User: An arginine, long and positively charged, juts from a helix at the binding site of bacterial small ribosomal subunit protein bS20. How does a nanobody fit around it?

The target: MPLHGSAAKRHRQSEKRRLRNKMVKTRVRSSTRRFLEFVDEKAGEEAQNQYREVSSLLDRAVSKGVLHKNTAARKKRRLHKMLVSLR

The starting nanobody: QVQLVESGGGSVQAGGSLRLSCAASGSISSDYALAWFRQAPGKGREGVAVIYGGTKYADAVKGRFTISQDNAKNTLYLQMNSLKPEDTAMYYCAATDSFFYAGFSLNELLFDYWGQGTQVTVSS

The two are predicted to dock like this:
């Protein structure tokens, strides 16, 4: 039998949250991929600009409750270490 | 939090084969990228292979090594064929949350969880 009433509403609301969180994850991963490509190419200026974008997206993910602030800070430090290694 | 334990290392003559295993605590299937790294004496740790849907290999091992996972057993594998003395190293299993993983990168700084390693020694 199909879901009825308040159960159907809870299903729709859960699906909306899942899709929003997926969009946030996709943006972070896409921006990180571009950063890693610039690091691999040793394109220092481009990598630095892309790091700023990744850092901003991680901060927004924390504000939206998708990511804990300590986890975002650790990831930013690790990505920054990759950037510094390019000199 | 994920804990990783490697096994299957040992000594083998050049041309031989070994299969490494990495047992993980908890479910690691869709939420993690999984990888093997290695560190030879006096050298930095380098990526060997990664699996996250697809796979990627370091050039030095391409065609000889195969990474795979068995989600039912929460186990990651590395099949190593045609082994060379240059493959001698401590081999580490590693994992990172898929939220942070992109591009099939083998950069060790992307990986948060590490095993203690298993030694592989290849004699001529």
């Amino acid at each position: 039998m199909p879901l009825h009433g308040s159960a159907a509403k809870r299903h729709r609301q859960s699906e909306k949250r899942r899709l929003r969180n997926k969009m946030v994850k996709t943006r972070v991963r896409s921006s990180t991929r571009r950063f890693l490509e610039f690091v691999d190419e040793k394109a220092g200026e481009e990598a630095q600009n892309q790091y700023r974008e990744v850092s901003s997206l991680l901060d927004r993910a924390v504000s939206k409750g998708v990511l804990h602030k300590n986890t975002a800070a650790r990831k930013k430090r690790r990505l920054h270490k990759m950037l510094v290694s390019l000199r | 939090q994920v804990q990783l334990v490697e096994s299957g290392g040992g000594s083998v003559q050049a041309g031989g084969s070994l299969r490494l295993s990495c047992a993980a605590s908890g479910s690691i299937s869709s939420d993690y990228a999984l990888a093997w790294f290695r560190q030879a004496p006096g050298k930095g740790r380098e990526g060997v292979a990664v699996i996250y849907g697809g796979t990627k290999y370091a050039d030095a091992v391409k065609g000889r090594f195969t990474i795979s996972q068995d989600n039912a057993k929460n186990t990651l594998y590395l099949q190593m064929n045609s082994l060379k003395p240059e493959d001698t190293a401590m081999y580490y299993c590693a994992a990172t949350d898929s939220f942070f993983y992109a591009g099939f990168s083998l950069n060790e700084l992307l990986f948060d969880y590490w095993g203690q390693g298993t030694q592989v020694t290849v004699s001529s």

Advisor: That is target Arg29, hydrogen-bonded to the backbone of binder Ser98. The nanobody's CDR3 loop covers a mostly helical surface mixing basic and hydrophobic side chains. Numbering runs sequentially along each chain, without an antibody scheme. All structures and outcomes here are computed, and none has experimental support.

User: What do p.Phe100His, p.Leu109Arg and p.Phe111Tyr do in CDR3?

Advisor: Predicted affinity is far lower, with no reliable pose. Originally, Phe100 rests against target Leu67, Thr71 and Lys75, Leu109 against Lys81 and Met82, and the Phe111 backbone bonds to Arg78. Adding polarity and positive charge there may be unfavorable.

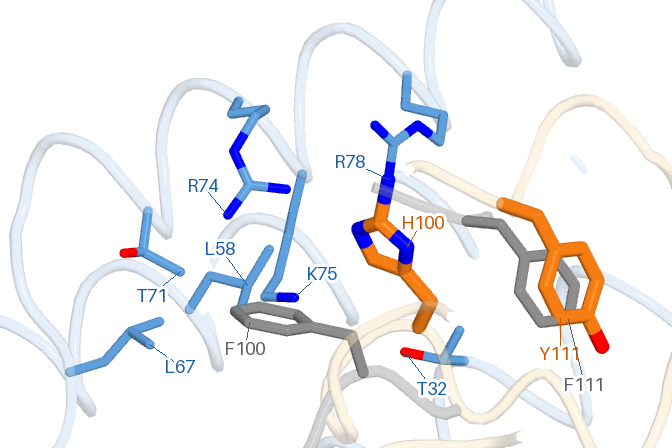
p.Phe100His and p.Phe111Tyr near target Leu67, Lys75 and Arg78, with old side chains gray, new ones orange and target residues blue. Dashes in these pictures mark polar contacts in a single prediction; a bond that most other predictions lack is treated as absent in the text.

User: And p.Phe100Glu, p.Asn107Met and p.Leu110Tyr, in the same loop?

Advisor: They give much lower predicted affinity and no dependable placement. In the starting design, Asn107 and Leu110 meet target Met82, and Leu110 also meets Leu36. Glutamate may be costly to bury where Phe100 sits, and tyrosine may crowd Leu110's space.

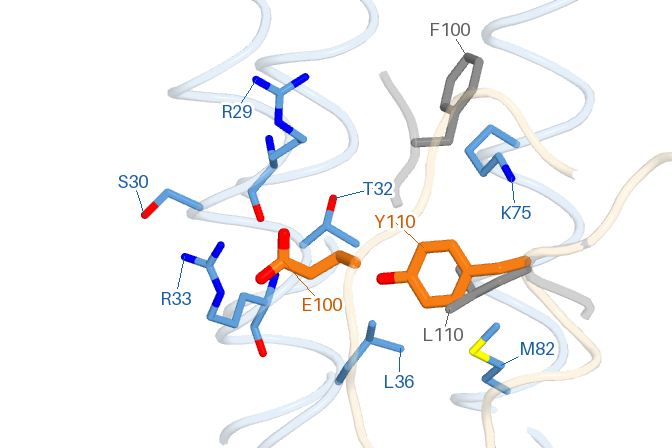
p.Phe100Glu and p.Leu110Tyr, overlaid on the earlier pose, near target Leu36, Lys75 and Met82.

User: What about p.Tyr52Asp in CDR2 with p.Phe99Met in CDR3?

Advisor: Predicted affinity is higher, making this the running best. Tyr52 has no stable contact, whereas Asp52 forms a salt bridge with target Arg29. Met99 keeps phenylalanine's packing against Lys25 and Val28 but loses Val66 and Leu67. Target Lys75 gains a hydrogen bond from binder Thr96 and a salt bridge from Asp112. Charge pairing plausibly helps, though neither substitution is tested alone.

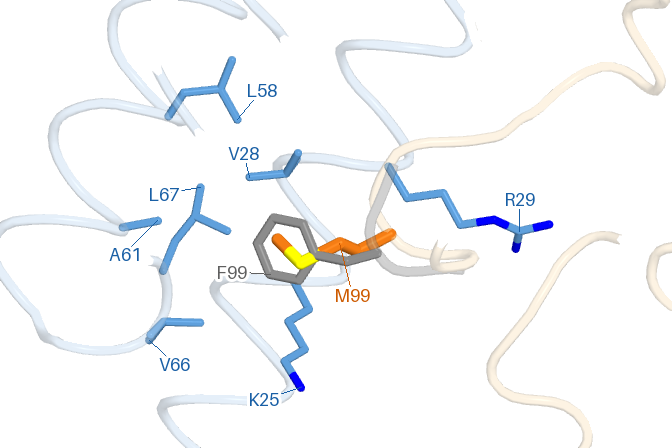
p.Phe99Met near target Lys25, Val28 and Leu67.

User: Building on that, how do p.Phe100Tyr, p.Leu109Glu and p.Asp112Asn fare in CDR3?

Advisor: Predicted affinity falls far lower, and the pose is uncertain. In the running best, Phe100 also reaches target Leu58, while Asp112 pairs with Arg74, Lys75 and Arg78. Asparagine cannot form those salt bridges, and the other substitutions add polar groups at packing positions.

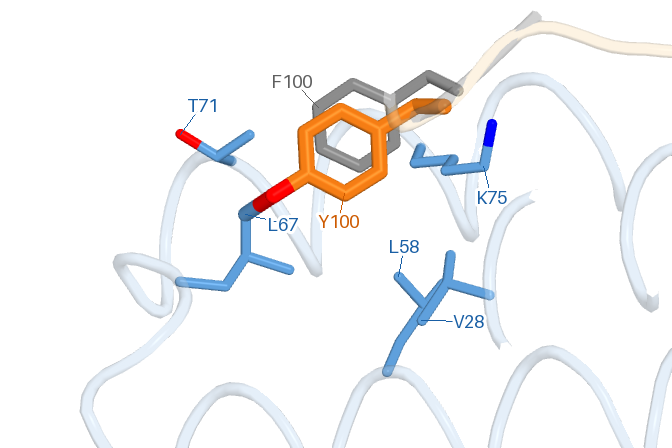
p.Phe100Tyr near target Leu58, Leu67 and Lys75.

User: Suppose the trial is p.Phe100Met, p.Phe111Glu and p.Asp112Gln?

Advisor: The result is much lower predicted affinity, without a trustworthy pose. Methionine lacks the flat ring that meets target Leu58 and Leu67, and glutamine lacks Asp112's charge. An acid next door at 111 is not enough to rescue the combination.

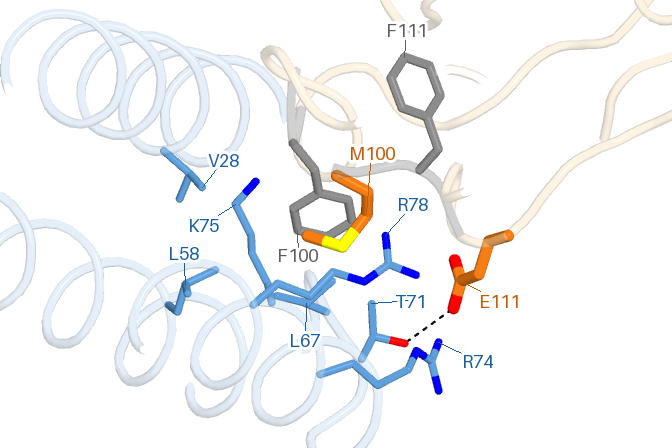
p.Phe100Met and p.Phe111Glu near target Leu58, Leu67 and Arg78.

User: And p.Leu109Phe with p.Asp112Tyr?

Advisor: Predicted affinity is far lower, and no convincing complex emerges. Tyrosine removes the charge facing target Arg74, Lys75 and Arg78, while phenylalanine adds bulk beside Lys81 and Met82. Either could be responsible.

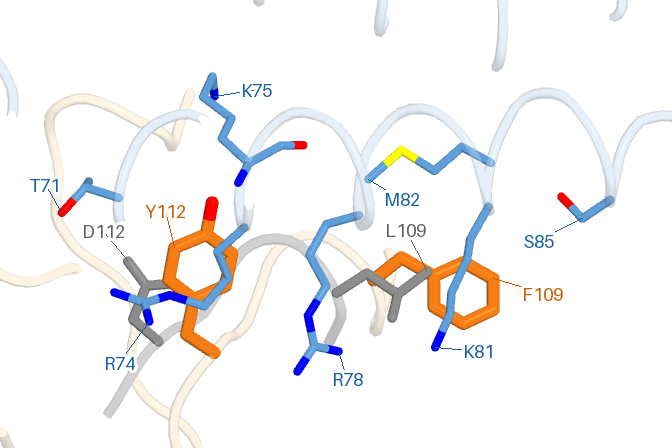
p.Leu109Phe and p.Asp112Tyr near target Arg74, Arg78 and Met82.

User: How about p.Leu110Tyr with p.Phe111Arg?

Advisor: That pair has much lower predicted affinity and no settled pose. In the running best, Leu110 lies against target Leu36 and Met82, with its backbone bonded to Lys75. A larger ring might disturb that fit, and arginine at 111 might repel target Arg78.

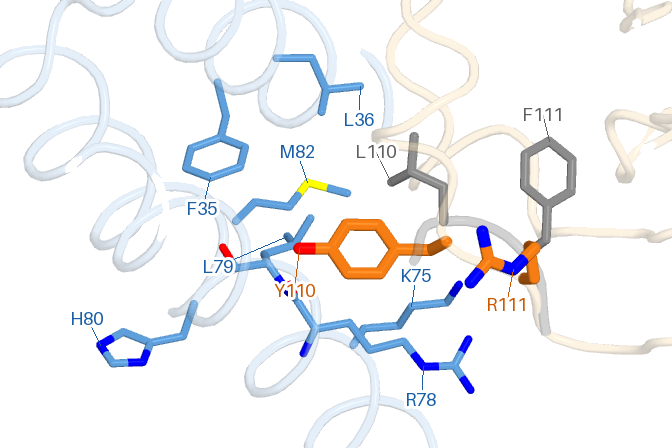
p.Leu110Tyr and p.Phe111Arg, overlaid on the earlier pose, near target Leu36, Arg78 and Met82.

User: What follows from p.Tyr101Phe and p.Leu110Glu, both in CDR3?

Advisor: Far lower predicted affinity, with placement unresolved. Tyr101 bonds to target Arg29 through its backbone, which phenylalanine could also do. The likelier cost is putting a charge against hydrophobic Leu36 and Met82.

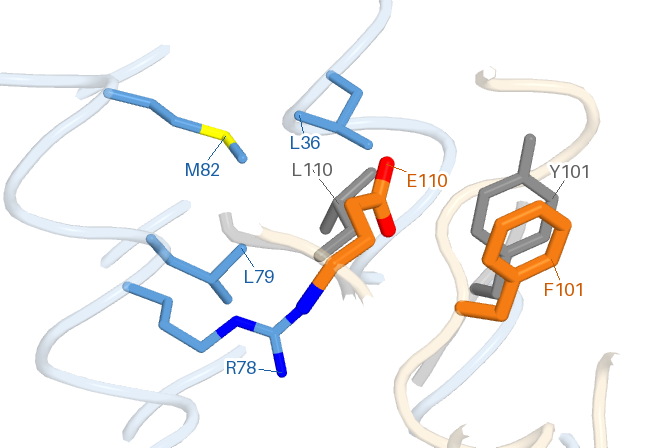
p.Tyr101Phe and p.Leu110Glu near target Leu36 and Met82.

User: And p.Gly103Thr with p.Ser105Gly, midway along the loop?

Advisor: Predicted affinity ends up much lower. Thr103 grazes target Arg29 and Arg33, where glycine has no steady contact, and Gly105 loses serine's light touch on Leu36. Binder Phe104 gains packing against Leu36, Glu37 and Asp40, but the Thr96–Lys75 bond and Asn107–Met82 contact disappear. Moving a glycine may reshape the loop unfavorably.

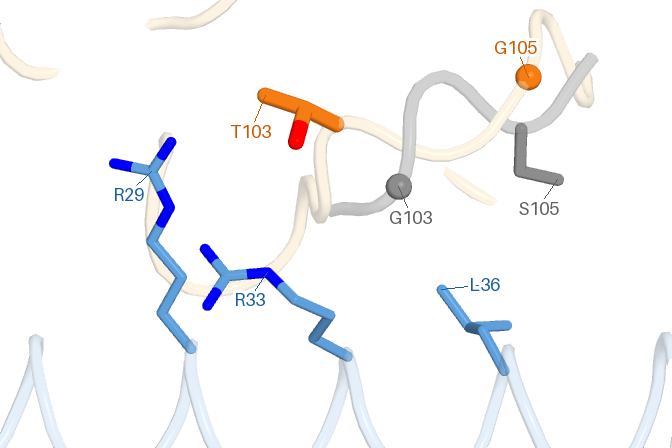
p.Gly103Thr and p.Ser105Gly near target Arg29, Arg33 and Leu36.

User: What about p.Thr96Val and p.Ser98Gly, early in CDR3?

Advisor: This trial gives higher predicted affinity and becomes the running best. Valine lacks threonine's hydroxyl, so the hydrogen bond to target Lys75 becomes a faint contact. Gly98 keeps the backbone bond to Arg29. The contacts do not explain the gain.

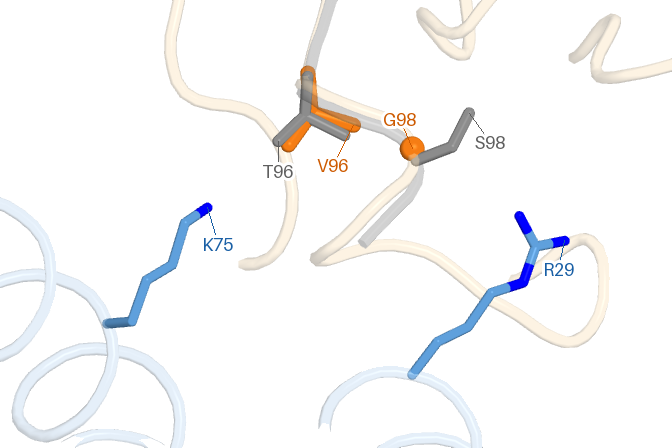
p.Thr96Val and p.Ser98Gly near target Arg29 and Lys75.

User: From there, what do p.Phe111Leu and p.Asp112Glu do?

Advisor: Predicted affinity drops far lower, leaving no credible pose. Glutamate keeps the charge but is longer, perhaps misaligning it with target Arg74, Lys75 and Arg78. Losing the ring at 111 could also shift the backbone that bonds to Arg78.

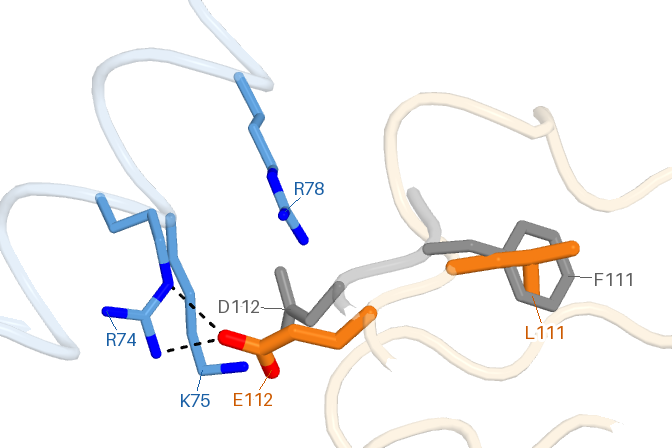
p.Phe111Leu and p.Asp112Glu near target Arg74, Lys75 and Arg78.

User: And p.Tyr101Trp, p.Leu109Ile and p.Leu110Glu?

Advisor: Together they yield much lower predicted affinity and an uncertain pose. In the running best, Leu109 contacts target Lys81 and Met82 and bonds through its backbone to Arg78. Isoleucine's branching and tryptophan's bulk might strain the loop, while glutamate again replaces the leucine facing Leu36.

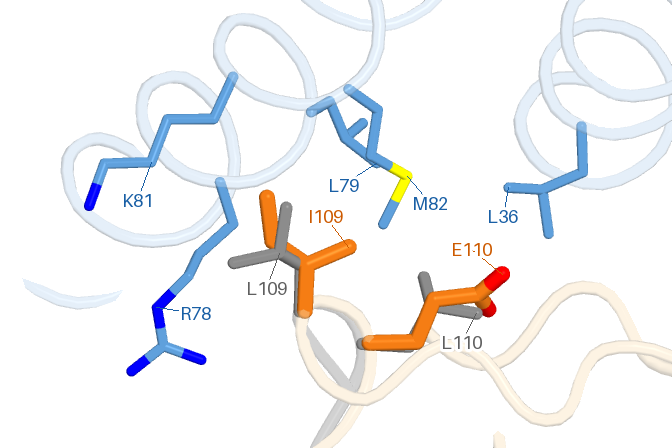
p.Leu109Ile and p.Leu110Glu, overlaid on the earlier pose, near target Leu36, Lys81 and Met82.

User: How do p.Met99Lys and p.Ala102Tyr fare in CDR3?

Advisor: Predicted affinity is far lower, with no reliable placement. In the running best, Met99 nestles against target Lys25, Val28 and Leu67, and Ala102 against Arg33. Lysine risks repulsion from Lys25, and tyrosine may not fit in alanine's space.

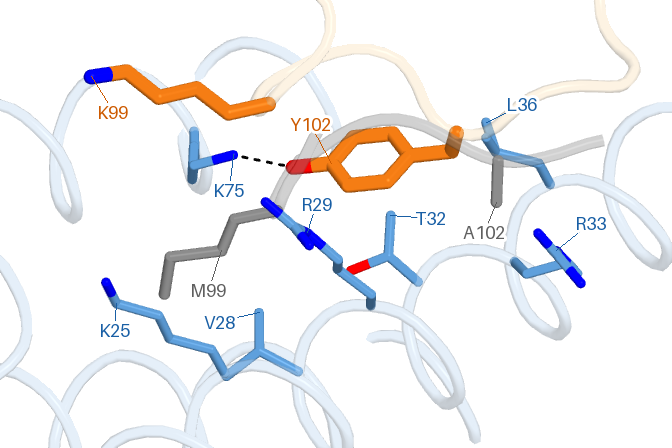
p.Met99Lys and p.Ala102Tyr near target Lys25, Val28 and Arg33.

User: What of p.Val96Trp, p.Ala102Trp and p.Asp112Glu?

Advisor: They bring much lower predicted affinity and no dependable pose. Large rings replace small side chains beside target Lys75 and Arg33, and the acid at 112 lengthens. Crowding is a plausible cause.

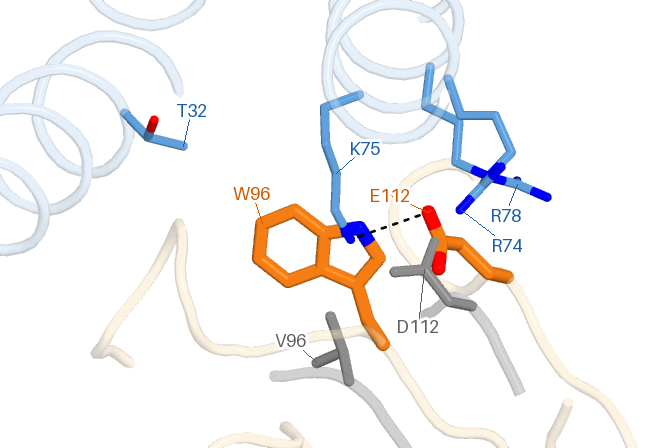
p.Val96Trp and p.Asp112Glu near target Arg74, Lys75 and Arg78.

User: And p.Phe100Val with p.Gly103Met?

Advisor: Predicted affinity comes out far lower, and the pose is unresolved. Valine may be too short to span target Leu58, Leu67 and Lys75. Gly103 only brushes Arg33 in the running best, but methionine would restrict the backbone's freedom there.

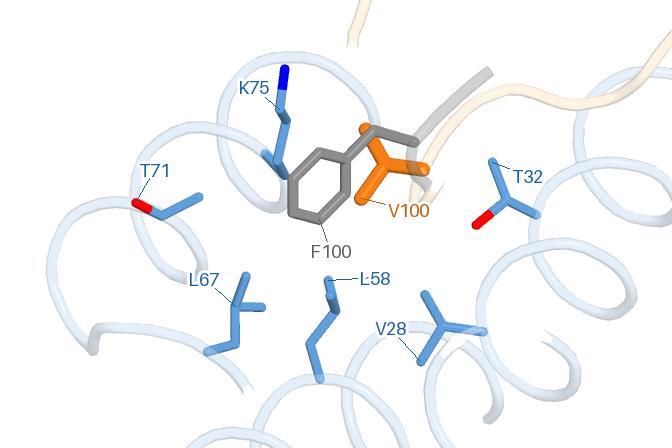
p.Phe100Val near target Leu58, Leu67 and Lys75.

User: What about p.Tyr101Gly, p.Ala102Gly and p.Phe111Tyr?

Advisor: Predicted affinity is higher, so these are carried forward. Gly101 gives up the backbone bond to target Arg29, only skimming it and Arg33. Gly102 trades packing for a backbone bond to Arg33, and position 111's bond to Arg78 fades to a touch.

Elsewhere, binder Lys56 in CDR2 pairs with target Asp40, Phe100 reaches Val28, and Ser105 settles against Leu36. The Phe100–Thr71, Leu110–Met82 and Asp112–Arg78 contacts are lost. The glycines may let the loop reseat, though no substitution can be credited alone. Tyr111, also present in the first trial, is evidently tolerated here.

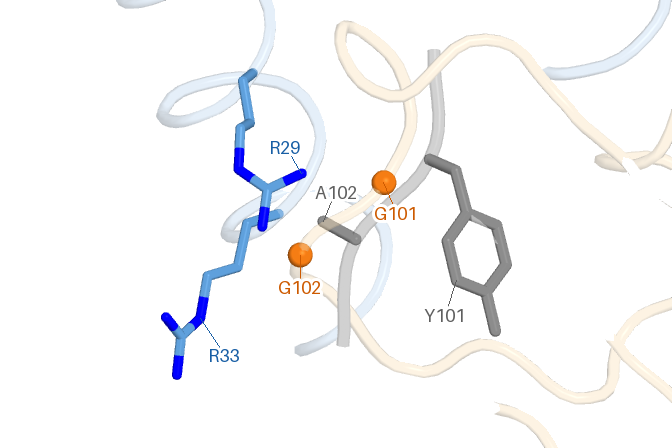
p.Tyr101Gly and p.Ala102Gly near target Arg29 and Arg33.

User: Which design is best overall?

Advisor: This last one, with far higher predicted affinity than the start and a confidently modelled interface. It carries p.Tyr52Asp, p.Thr96Val, p.Ser98Gly, p.Phe99Met, p.Tyr101Gly, p.Ala102Gly and p.Phe111Tyr.

Its sequence: QVQLVESGGGSVQAGGSLRLSCAASGSISSDYALAWFRQAPGKGREGVAVIDGGTKYADAVKGRFTISQDNAKNTLYLQMNSLKPEDTAMYYCAAVDGMFGGGFSLNELLYDYWGQGTQVTVSS

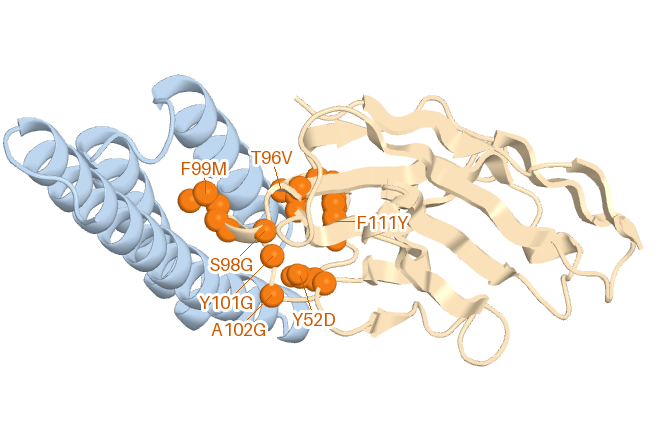
The whole final complex, with the target pale blue, the binder pale orange and side chains that differ from the start as orange spheres.

User: So what does this target want from a binder?

Advisor: The predictions favor complementary charges around a hydrophobic center. Binder Asp52 pairs with target Arg29, Asp112 with Arg74 and Lys75, and Lys56 with Asp40. Phe100 covers target Val28, Leu58 and Leu67, while Met99 meets Lys25 and Val28. Leucines at 109 and 110 contact Met82 and Leu36 respectively. Glycines suit 98 and 101–103, where the backbone at 98 and 102 bonds to Arg29 and Arg33.

The predictions disfavor bulk at 102 or 103, added positive charge in CDR3, and replacing Phe100, Leu109, Leu110 or Asp112, even conservatively. Every trial combines substitutions, so these preferences for individual positions remain inferences.